A phenylalanine on one of the target's helices marked this site, with hydrophobic neighbors around it and charged residues toward the rim. The target was a PIN domain nuclease from Spirosomataceae, a component of a toxin-antitoxin system.

Target sequence: MAYLLDTHVVLWALDEENRLSEKSKSIISDPNSPCSVSIISFFEIAIKKKIGKLELSKSISEYIQELERIGITILPISDTALNCYEIIPYISGHGDPFDRLILATAMSESLVVISADEKFEKYKDIVKILW

Starting minibinder, 88 residues: KAYDFDDDDDEDYFAAQYRFVEEEMPAFYGGDNEEFLARLREAFEEYRRARAARGGKKEDVSEAKFRFLLQFLRALRQLQRLLIAARS

Predicted complex (target, then binder):
């Protein structure tokens, strides 16, 4: 069972562990549970920081180094993920490209998404979501 | 998510996405990135025109938005190689 963390879960795991569910905390801390994050989350963070919509306690470089230290793999944007991005149905009220690429990455890599975002429930027939 | 906008109404967030690529792409790819920037700029301007048109169909705005966002993600794919390599 391999997992993909959404952007907020990555930030919470590193900075605000008390915001994680007990289930997500257990998975992220388990060395036998492979966890990944898409590089798209760091583009999302960088853009939101630039426009003043996100405050960070560390540099993005420091976040990446901490993830690597605890064994969380950073996945590139792949051609197969972009192919999945093109075919995932658009569901009314959800058009965030970062969320959609996270879903596409999970679909293309057969990963279980760890996310508290209720908007992902609309996609439960094509991607497994845990919280 | 603090920044999960209703993207039908948030041109400022899409402009920030476009500007991010425009500002970062030249730093990573000398002249080779001009084609990616031109395609992204054209898609962004199509989105702006579709959104501004009175009497325009919601489907036309959604299609222009989809094309812009796909070009945006393709541009980010080009940028990611340099970010990964710079961390070695």
């Amino acid at each position: 069972m391999a997992y993909l963390l959404d952007t907020h879960v990555v930030l919470w795991a590193l900075d605000e562990e008390n915001r994680l569910s007990e289930k997500s905390k257990s998975i992220i801390s388990d060395p036998n549970s492979p966890c990944s994050v898409s590089i798209i989350s760091f583009f999302e963070i960088a853009i939101k920081k630039k426009i003043g919509k996100l405050e960070l306690s560390k540099s993005i470089s420091e976040y990446i180094q901490e993830l690597e230290r605890i064994g969380i793999t950073i996945l590139p944007i792949s051609d197969t993920a972009l192919n999945c991005y093109e075919i995932i149905p658009y569901i009314s009220g959800h058009g965030d490209p970062f969320d959609r690429l996270i879903l596409a990455t999970a679909m293309s890599e057969s990963l279980v998404v760890i996310s508290a975002d209720e908007k992902f429930e609309k996609y439960k027939d094509i991607v497994k979501i845990l919280w | 998510k603090a920044y999960d906008f209703d993207d039908d109404d948030d041109e400022d967030y899409f402009a920030a996405q476009y500007r991010f690529v425009e500002e970062e792409m030249p730093a990573f790819y000398g002249g080779d990135n001009e084609e990616f920037l031109a395609r992204l700029r054209e898609a962004f301007e199509e989105y702006r025109r579709a959104r501004a048109a009175r009497g325009g169909k919601k489907e036309d705005v959604s299609e222009a938005k989809f094309r812009f966002l796909l070009q945006f993600l393709r541009a980010l794919r080009q940028l990611q190689r340099l970010l990964i390599a710079a961390r070695s």

Every structure and binding outcome here came from prediction, and none was measured.

That phenylalanine, target Phe43, lay against binder Phe20 from helix 1 and Leu76, Leu79, Gln80 and Leu83 from helix 3. Each step mutated the best binder so far, called the incumbent, and was judged against it.

Step 1 was Phe20Ser/Arg77Lys. Binder Phe20 had rested on target Phe43, Ala46 and Ile47, while Arg77 lay against target Ile77 and Leu82 and formed a salt bridge with Asp79. In simulations, the variant was predicted to bind far less favorably than the incumbent. No reliable pose emerged. Replacing a large ring with a small polar group probably removed hydrophobic packing, though neither mutation was tested alone.

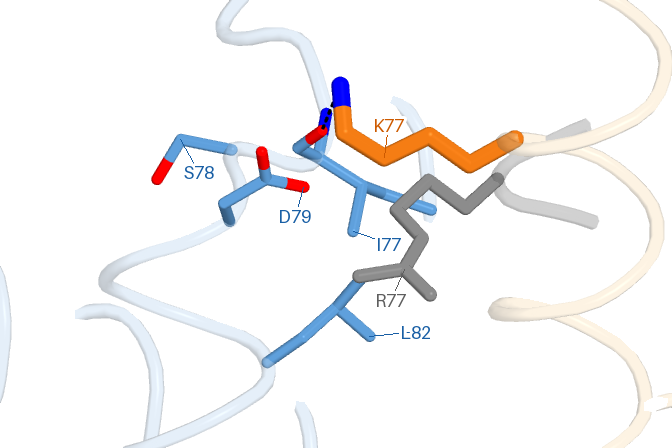
Arg77Lys, with the old side chain in gray, the new one in orange, and target Ile77, Ser78, Asp79 and Leu82 in blue. Throughout, dashed lines are the polar contacts of just the one model drawn; the text goes by what most predictions agree on, which may be fewer bonds.

Step 2 was Tyr13Asn/Gln17Val/Gln80Arg. Tyr13 had touched target Lys48 and Ile51, and Gln17 had grazed target Pro97 and Phe98. Gln80 had fitted among target Ile39, Phe43, Pro76 and Ile77, hydrogen bonding to the Ile77 backbone. The combination greatly impaired predicted binding. The binder could not be placed with confidence, perhaps because arginine was too long for the glutamine's niche.

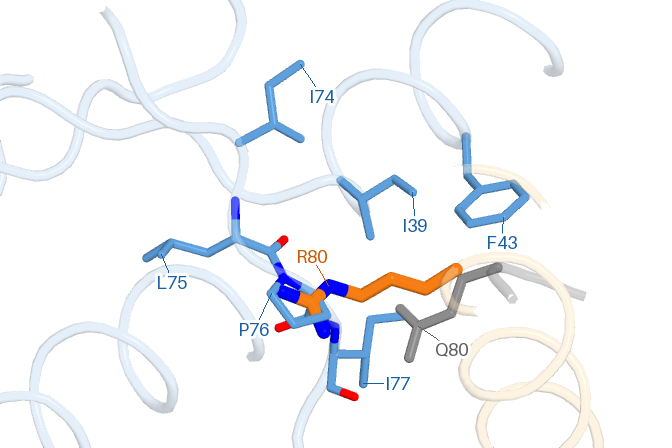
Gln80Arg, laid onto the earlier pose, near target Ile39, Phe43, Pro76 and Ile77.

Step 3, Leu70Arg/Gln80Asp, changed that glutamine along with Leu70, which had packed against target Tyr85 and Glu86. So edited, the binder was expected to bind less strongly. Arg70 gained a salt bridge to target Glu86 but left Tyr85, and Asp80 kept only target Ile39. The new charge pair apparently could not repay the lost packing and backbone hydrogen bond.

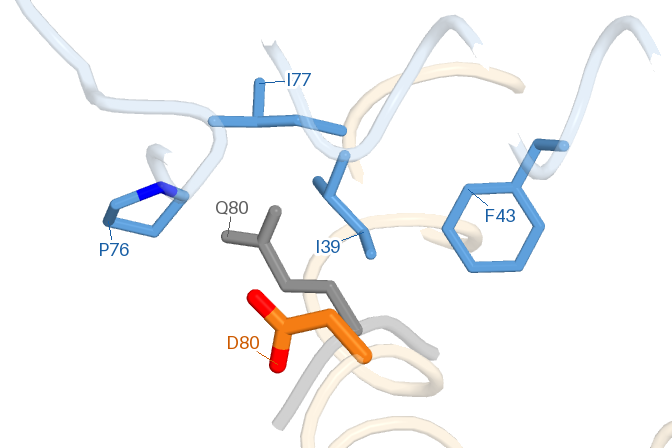
Gln80Asp beside target Ile39, Phe43, Pro76 and Ile77.

Step 4 was Tyr3Asp/Leu76Phe/Arg87Leu. Tyr3, in a binder loop, had touched target Lys48 and Lys53, Leu76 had met target Phe43, and Arg87 had lain on target Ile64 while pairing with Glu68. The modelled hold on the target was much weaker. Without a trustworthy pose, crowding at position 76 and the loss of arginine's charge remained only possible causes.

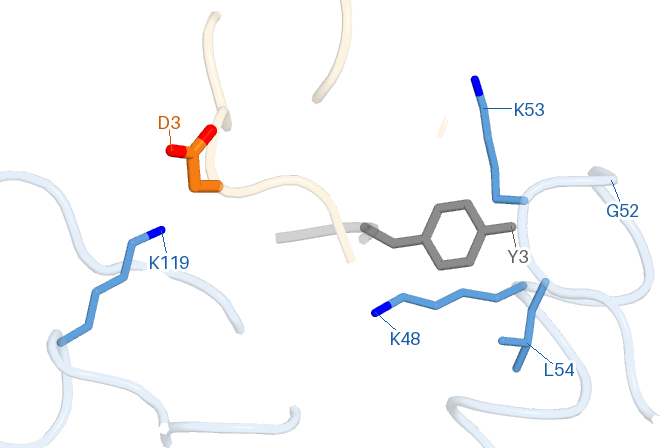
Tyr3Asp, laid onto the earlier pose, near target Lys48, Lys53 and Lys119.

Step 5 was Lys1Arg/Tyr3Phe/Glu23Trp. Lys1 had lacked a steady partner, Tyr3 had leaned on the target lysines, and Glu23 had formed a salt bridge with target Lys50. In short, the prediction was worse binding. Arg1 only brushed the target, Phe3 moved to target His8, and Trp23 packed against target Lys50. Losing that charge pair may have mattered, although binder Asp10 gained one with target Lys53.

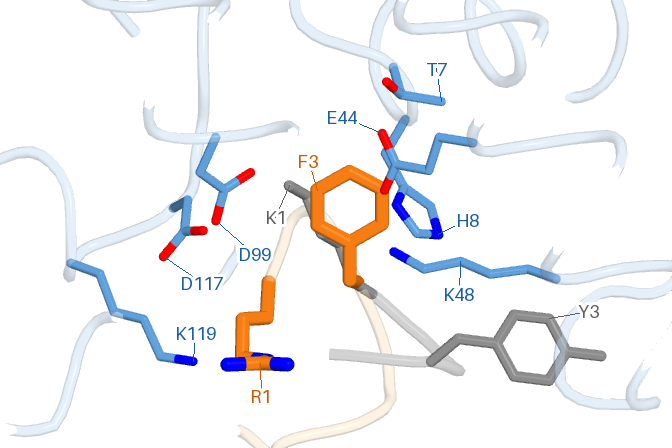
Tyr3Phe and Lys1Arg near target His8, Lys48 and Asp117, with the old binder laid onto the new pose.

Step 6, Tyr3Phe/Tyr13Phe/Phe66Ala, altered both tyrosines beside target Lys48 and removed the ring that had covered target Tyr85 and Glu86. The variant was predicted to bind about as favorably as the incumbent, which stayed. The pose shifted: Phe3 met target Leu11, Phe13 had no steady contact, and Ala66 grazed target Tyr90. The original aromatic contacts thus seemed replaceable.

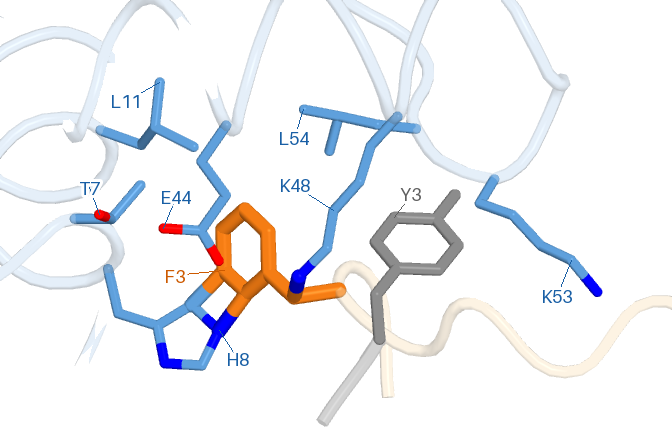
Tyr3Phe with target His8, Leu11, Lys48 and Lys53.

Step 7 was Asp7Glu/Phe66Tyr/Leu79Val. Asp7 had made no lasting contact, Phe66 had lain on target Tyr85 and Glu86, and Leu79 on target Phe43. These mutations impaired predicted binding. No dependable pose was available to explain why such conservative changes hurt.

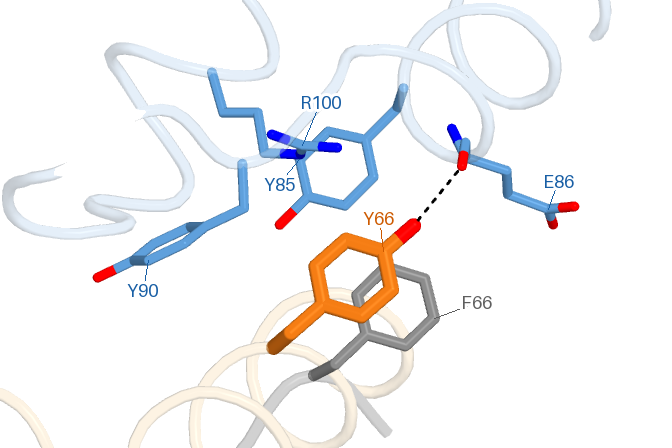
Phe66Tyr among target Tyr85, Glu86, Tyr90 and Arg100.

Step 8, Tyr3Asn/Leu70Glu, replaced the tyrosine by target Lys48 and Lys53 and the leucine on target Tyr85 and Glu86. With these changes, the binder was predicted to bind less strongly. Neither new residue held a contact, binder Leu73 left target Ile40, and binder Gln80 and Leu83 left target Phe43. Repulsion between Glu70 and target Glu86 plausibly loosened helix 3.

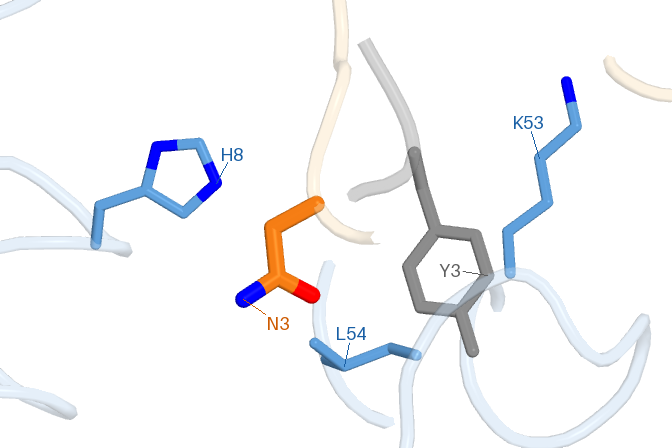
Tyr3Asn near target His8, Lys53 and Leu54, with the old binder laid onto the new pose.

Step 9, Arg77Ile/Gln80Asp/Arg87Lys, changed the helix 3 residues that had bonded to target Asp79, the Ile77 backbone and Glu68, respectively. The computed hold was far weaker, and the pose was uncertain. Disturbing several polar anchors together was a likely cause, with no way to divide the blame.

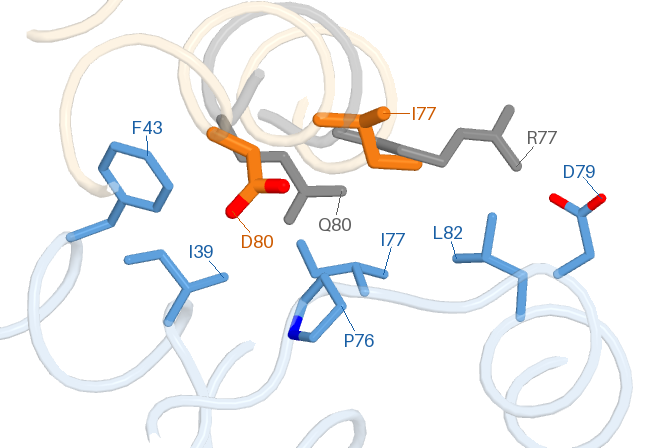
Gln80Asp and Arg77Ile with target Phe43, Ile77, Asp79 and Leu82.

Step 10 was Tyr13Glu/Leu70Gln. Tyr13 had rested on target Lys48 and Ile51, and Leu70 on target Tyr85 and Glu86. The prediction, briefly, was worse binding. Glu13 sat near the like charge of target Asp96, and Gln70 scarcely reached target Glu86. Both repulsion and lost hydrophobic packing could have contributed.

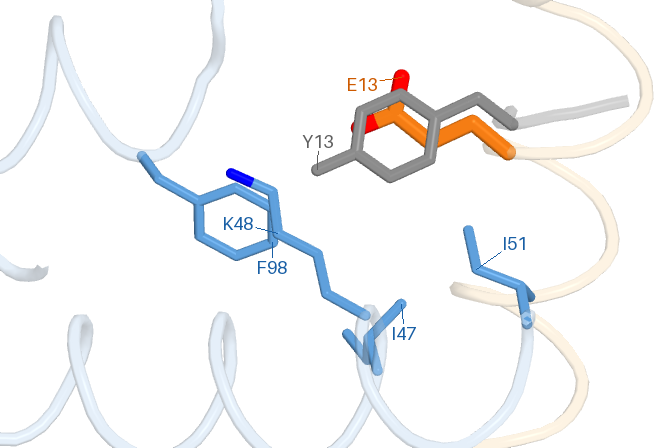
Tyr13Glu beside target Ile47, Lys48, Ile51 and Phe98.

Step 11 was Asp4Ser/Leu70Ala/Arg74Lys. Asp4 had paired with target Lys119, and Arg74 with target Glu86, against which Leu70 also packed. In the modelled complex, the variant bound less favorably. Ser4 and Lys74 made only glancing contacts and Ala70 no steady one, while binder Leu73 and Arg77 left target Leu82. New helix 1 contacts apparently did not offset the looser helix 3.

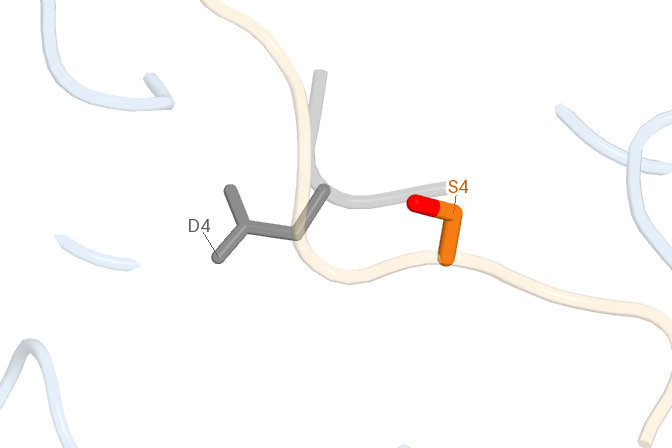
Asp4Ser, with the old binder laid onto the new pose and no target residue close enough to draw.

Step 12 was Leu69Pro/Leu73Val/Arg87Gln. Leu69 had touched target Pro97, Leu73 had nestled among target Ile40, Leu82, Tyr85 and Leu101, and Arg87 had engaged target Ile64 and Glu68. The set impaired computed binding. In a shifted pose, Pro69 made only faint contact, Val73 lost target Ile40, and Gln87 lacked the salt bridge. Proline, having no backbone amide hydrogen, may also have distorted helix 3.

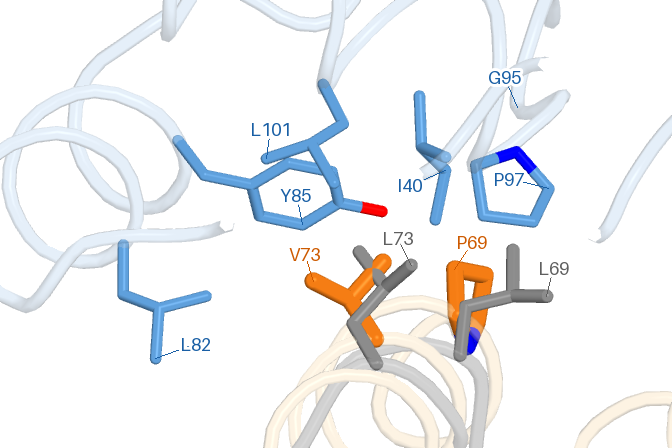
Leu73Val and Leu69Pro with target Ile40, Leu82, Tyr85, Pro97 and Leu101.

Step 13, Phe72Tyr/Arg87Gly, changed the ring on target Ile47 and Phe98 and the arginine paired with target Glu68. Thus mutated, the binder was expected to bind much less strongly. Its placement was unresolved. A hydroxyl in a hydrophobic patch could have been costly, as could a glycine, which offers no side chain and destabilizes helices.

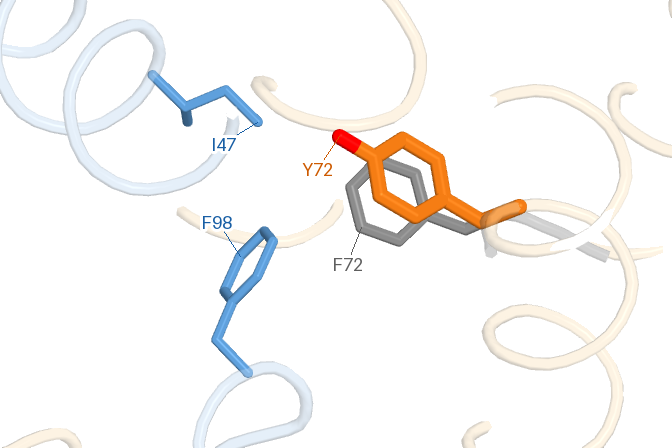
Phe72Tyr beside target Ile47 and Phe98.

Step 14 was Gln17Met/Arg77Phe. Gln17 had skimmed target Pro97 and Phe98, and Arg77 had engaged target Ile77, Asp79 and Leu82. The predicted hold was essentially unchanged, so the starting design remained the incumbent. Met17 packed against target Ile47, Pro97 and Phe98, and Phe77 spread over target Ile77, Ser78, Asp79 and Leu82. Added packing may have balanced the lost salt bridge and contacts lost elsewhere.

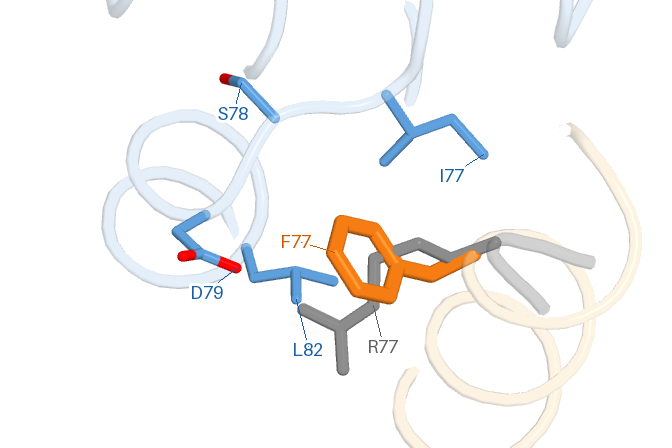
Arg77Phe with target Ile77, Ser78, Asp79 and Leu82.

Step 15 was Phe5Glu/Ala16Glu/Leu83Phe. Phe5 had lacked a steady contact, Ala16 had hardly reached target Ile47 and Ile51, and Leu83 had touched target Phe43. In short, better binding was predicted, and this variant became the incumbent. The pose shifted, with Glu5 brushing target Lys119, Glu16 resting on target Ile51, and Phe83 covering target Phe42, Phe43 and Ala46. Binder Arg87 also reached target Ile60. The broader ring plausibly suited this aromatic patch, though its share of the gain was not isolated.

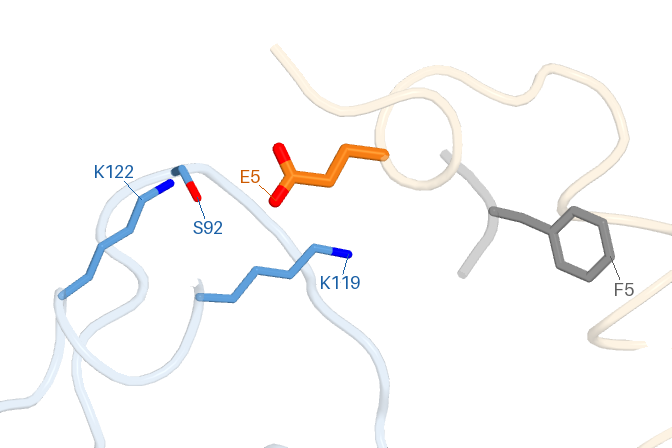
Phe5Glu near target Ser92, Lys119 and Lys122, with the old binder laid onto the new pose.

Step 16 was Lys65Arg/Phe66Glu. In the new incumbent, Lys65 had grazed target His94, and Phe66 had lain on target Tyr85, Glu86 and His94. The variant was predicted to bind more favorably than the incumbent, and both mutations were carried forward. Arg65 packed against target Tyr90, and Glu66 formed a salt bridge with target Arg100. This edge of the site seemed to suit long, charged side chains.

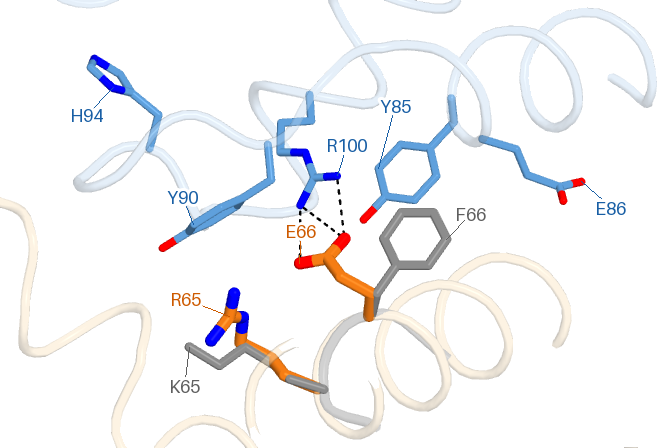
Phe66Glu and Lys65Arg among target Tyr85, Glu86, Tyr90, His94 and Arg100.

Step 17 was Asp4Asn/Tyr13Ser/Leu69Arg. By then Asp4 had no steady partner, Tyr13 touched target Ile51 and Phe98, and Leu69 lay on target Pro97. The combination improved predicted binding and became the incumbent. Arg69 kept the proline contact and added a hydrogen bond to the backbone of target Gly95. Asn4 and Ser13 made no stable contact, and binder Glu66 lost its salt bridge. The backbone bond was a plausible source of the gain, but Leu69Arg was never tried alone.

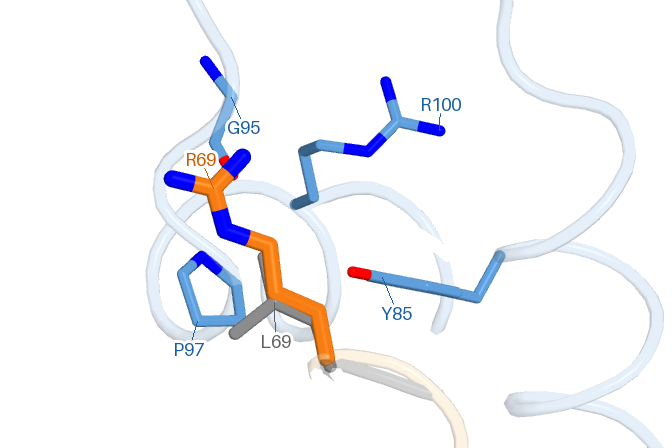
Leu69Arg with target Tyr85, Gly95, Pro97 and Arg100.

Step 18 was Leu70Val/Leu73Met/Arg77Gln. Leu70 had covered target Tyr85 and Glu86, Leu73 target Leu82, Tyr85 and Pro97, and Arg77 had paired with target Asp79. So edited, the binder was expected to bind about as strongly, and the incumbent stayed. Val70 kept the leucine's partners, Met73 added target Ile40 and Leu101, and Gln77 hydrogen bonded to target Asp79 and the Ile77 backbone. Losses elsewhere, including binder Phe72 leaving target Ile47, may have cancelled these gains.

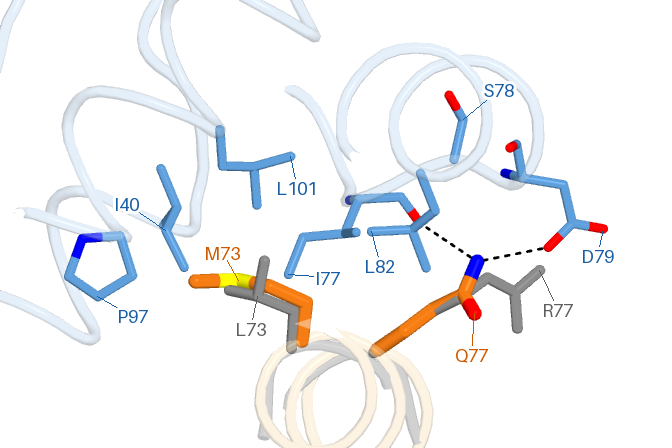
Leu73Met and Arg77Gln with target Ile40, Ile77, Asp79, Leu82 and Leu101.

The best design was therefore the one from step 17, predicted to bind far better than the start. It carried Asp4Asn/Phe5Glu/Tyr13Ser/Ala16Glu/Lys65Arg/Phe66Glu/Leu69Arg/Leu83Phe.

Final sequence: KAYNEDDDDDEDSFAEQYRFVEEEMPAFYGGDNEEFLARLREAFEEYRRARAARGGKKEDVSEARERFRLQFLRALRQLQRLFIAARS

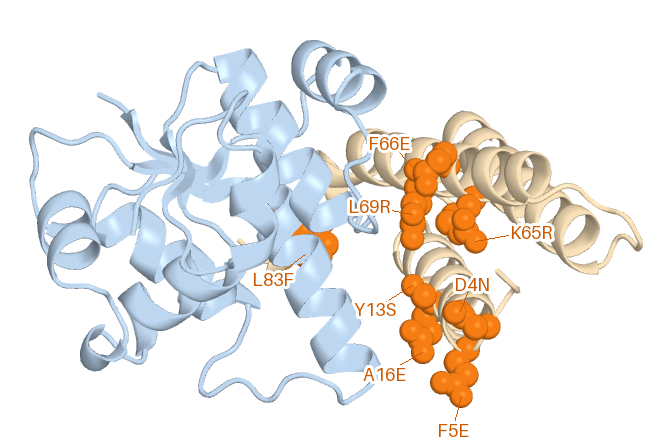
The whole final complex, with the target in pale blue, the binder in pale orange, and side chains that differ from the start as orange spheres.

Because mutations always came in groups, the lessons for single positions were inferences. The predictions favored an interface carried by helix 3, with support from helix 1. At its hydrophobic center, binder Phe20, Leu76, Leu79 and Phe83 surrounded target Phe43, and binder Phe72 covered target Ile47 and Phe98. Binder positions 70 and 73 did best with nonpolar side chains large enough to reach target Tyr85.

Around that center, the predictions favored polar groups with specific partners. Binder Gln80 and Arg69 bonded to the target backbone at Ile77 and Gly95, binder Glu66 bonded to target Tyr90, and binder Glu23, Arg74 and Arg77 paired with target Lys50, Glu86 and Asp79. Position 77 also accepted phenylalanine or glutamine alongside other changes. Every variant that replaced binder Gln80 or Arg87, the latter finally lying against target Ile60 and Ser61, was predicted to bind worse, whereas the rings at binder positions 5, 13 and 66 were dispensable. The changes to avoid, on this computed evidence, were a small polar residue at binder position 20, alanine or a polar residue at 70, an acid at 13 near target Asp96, and proline or glycine within helix 3.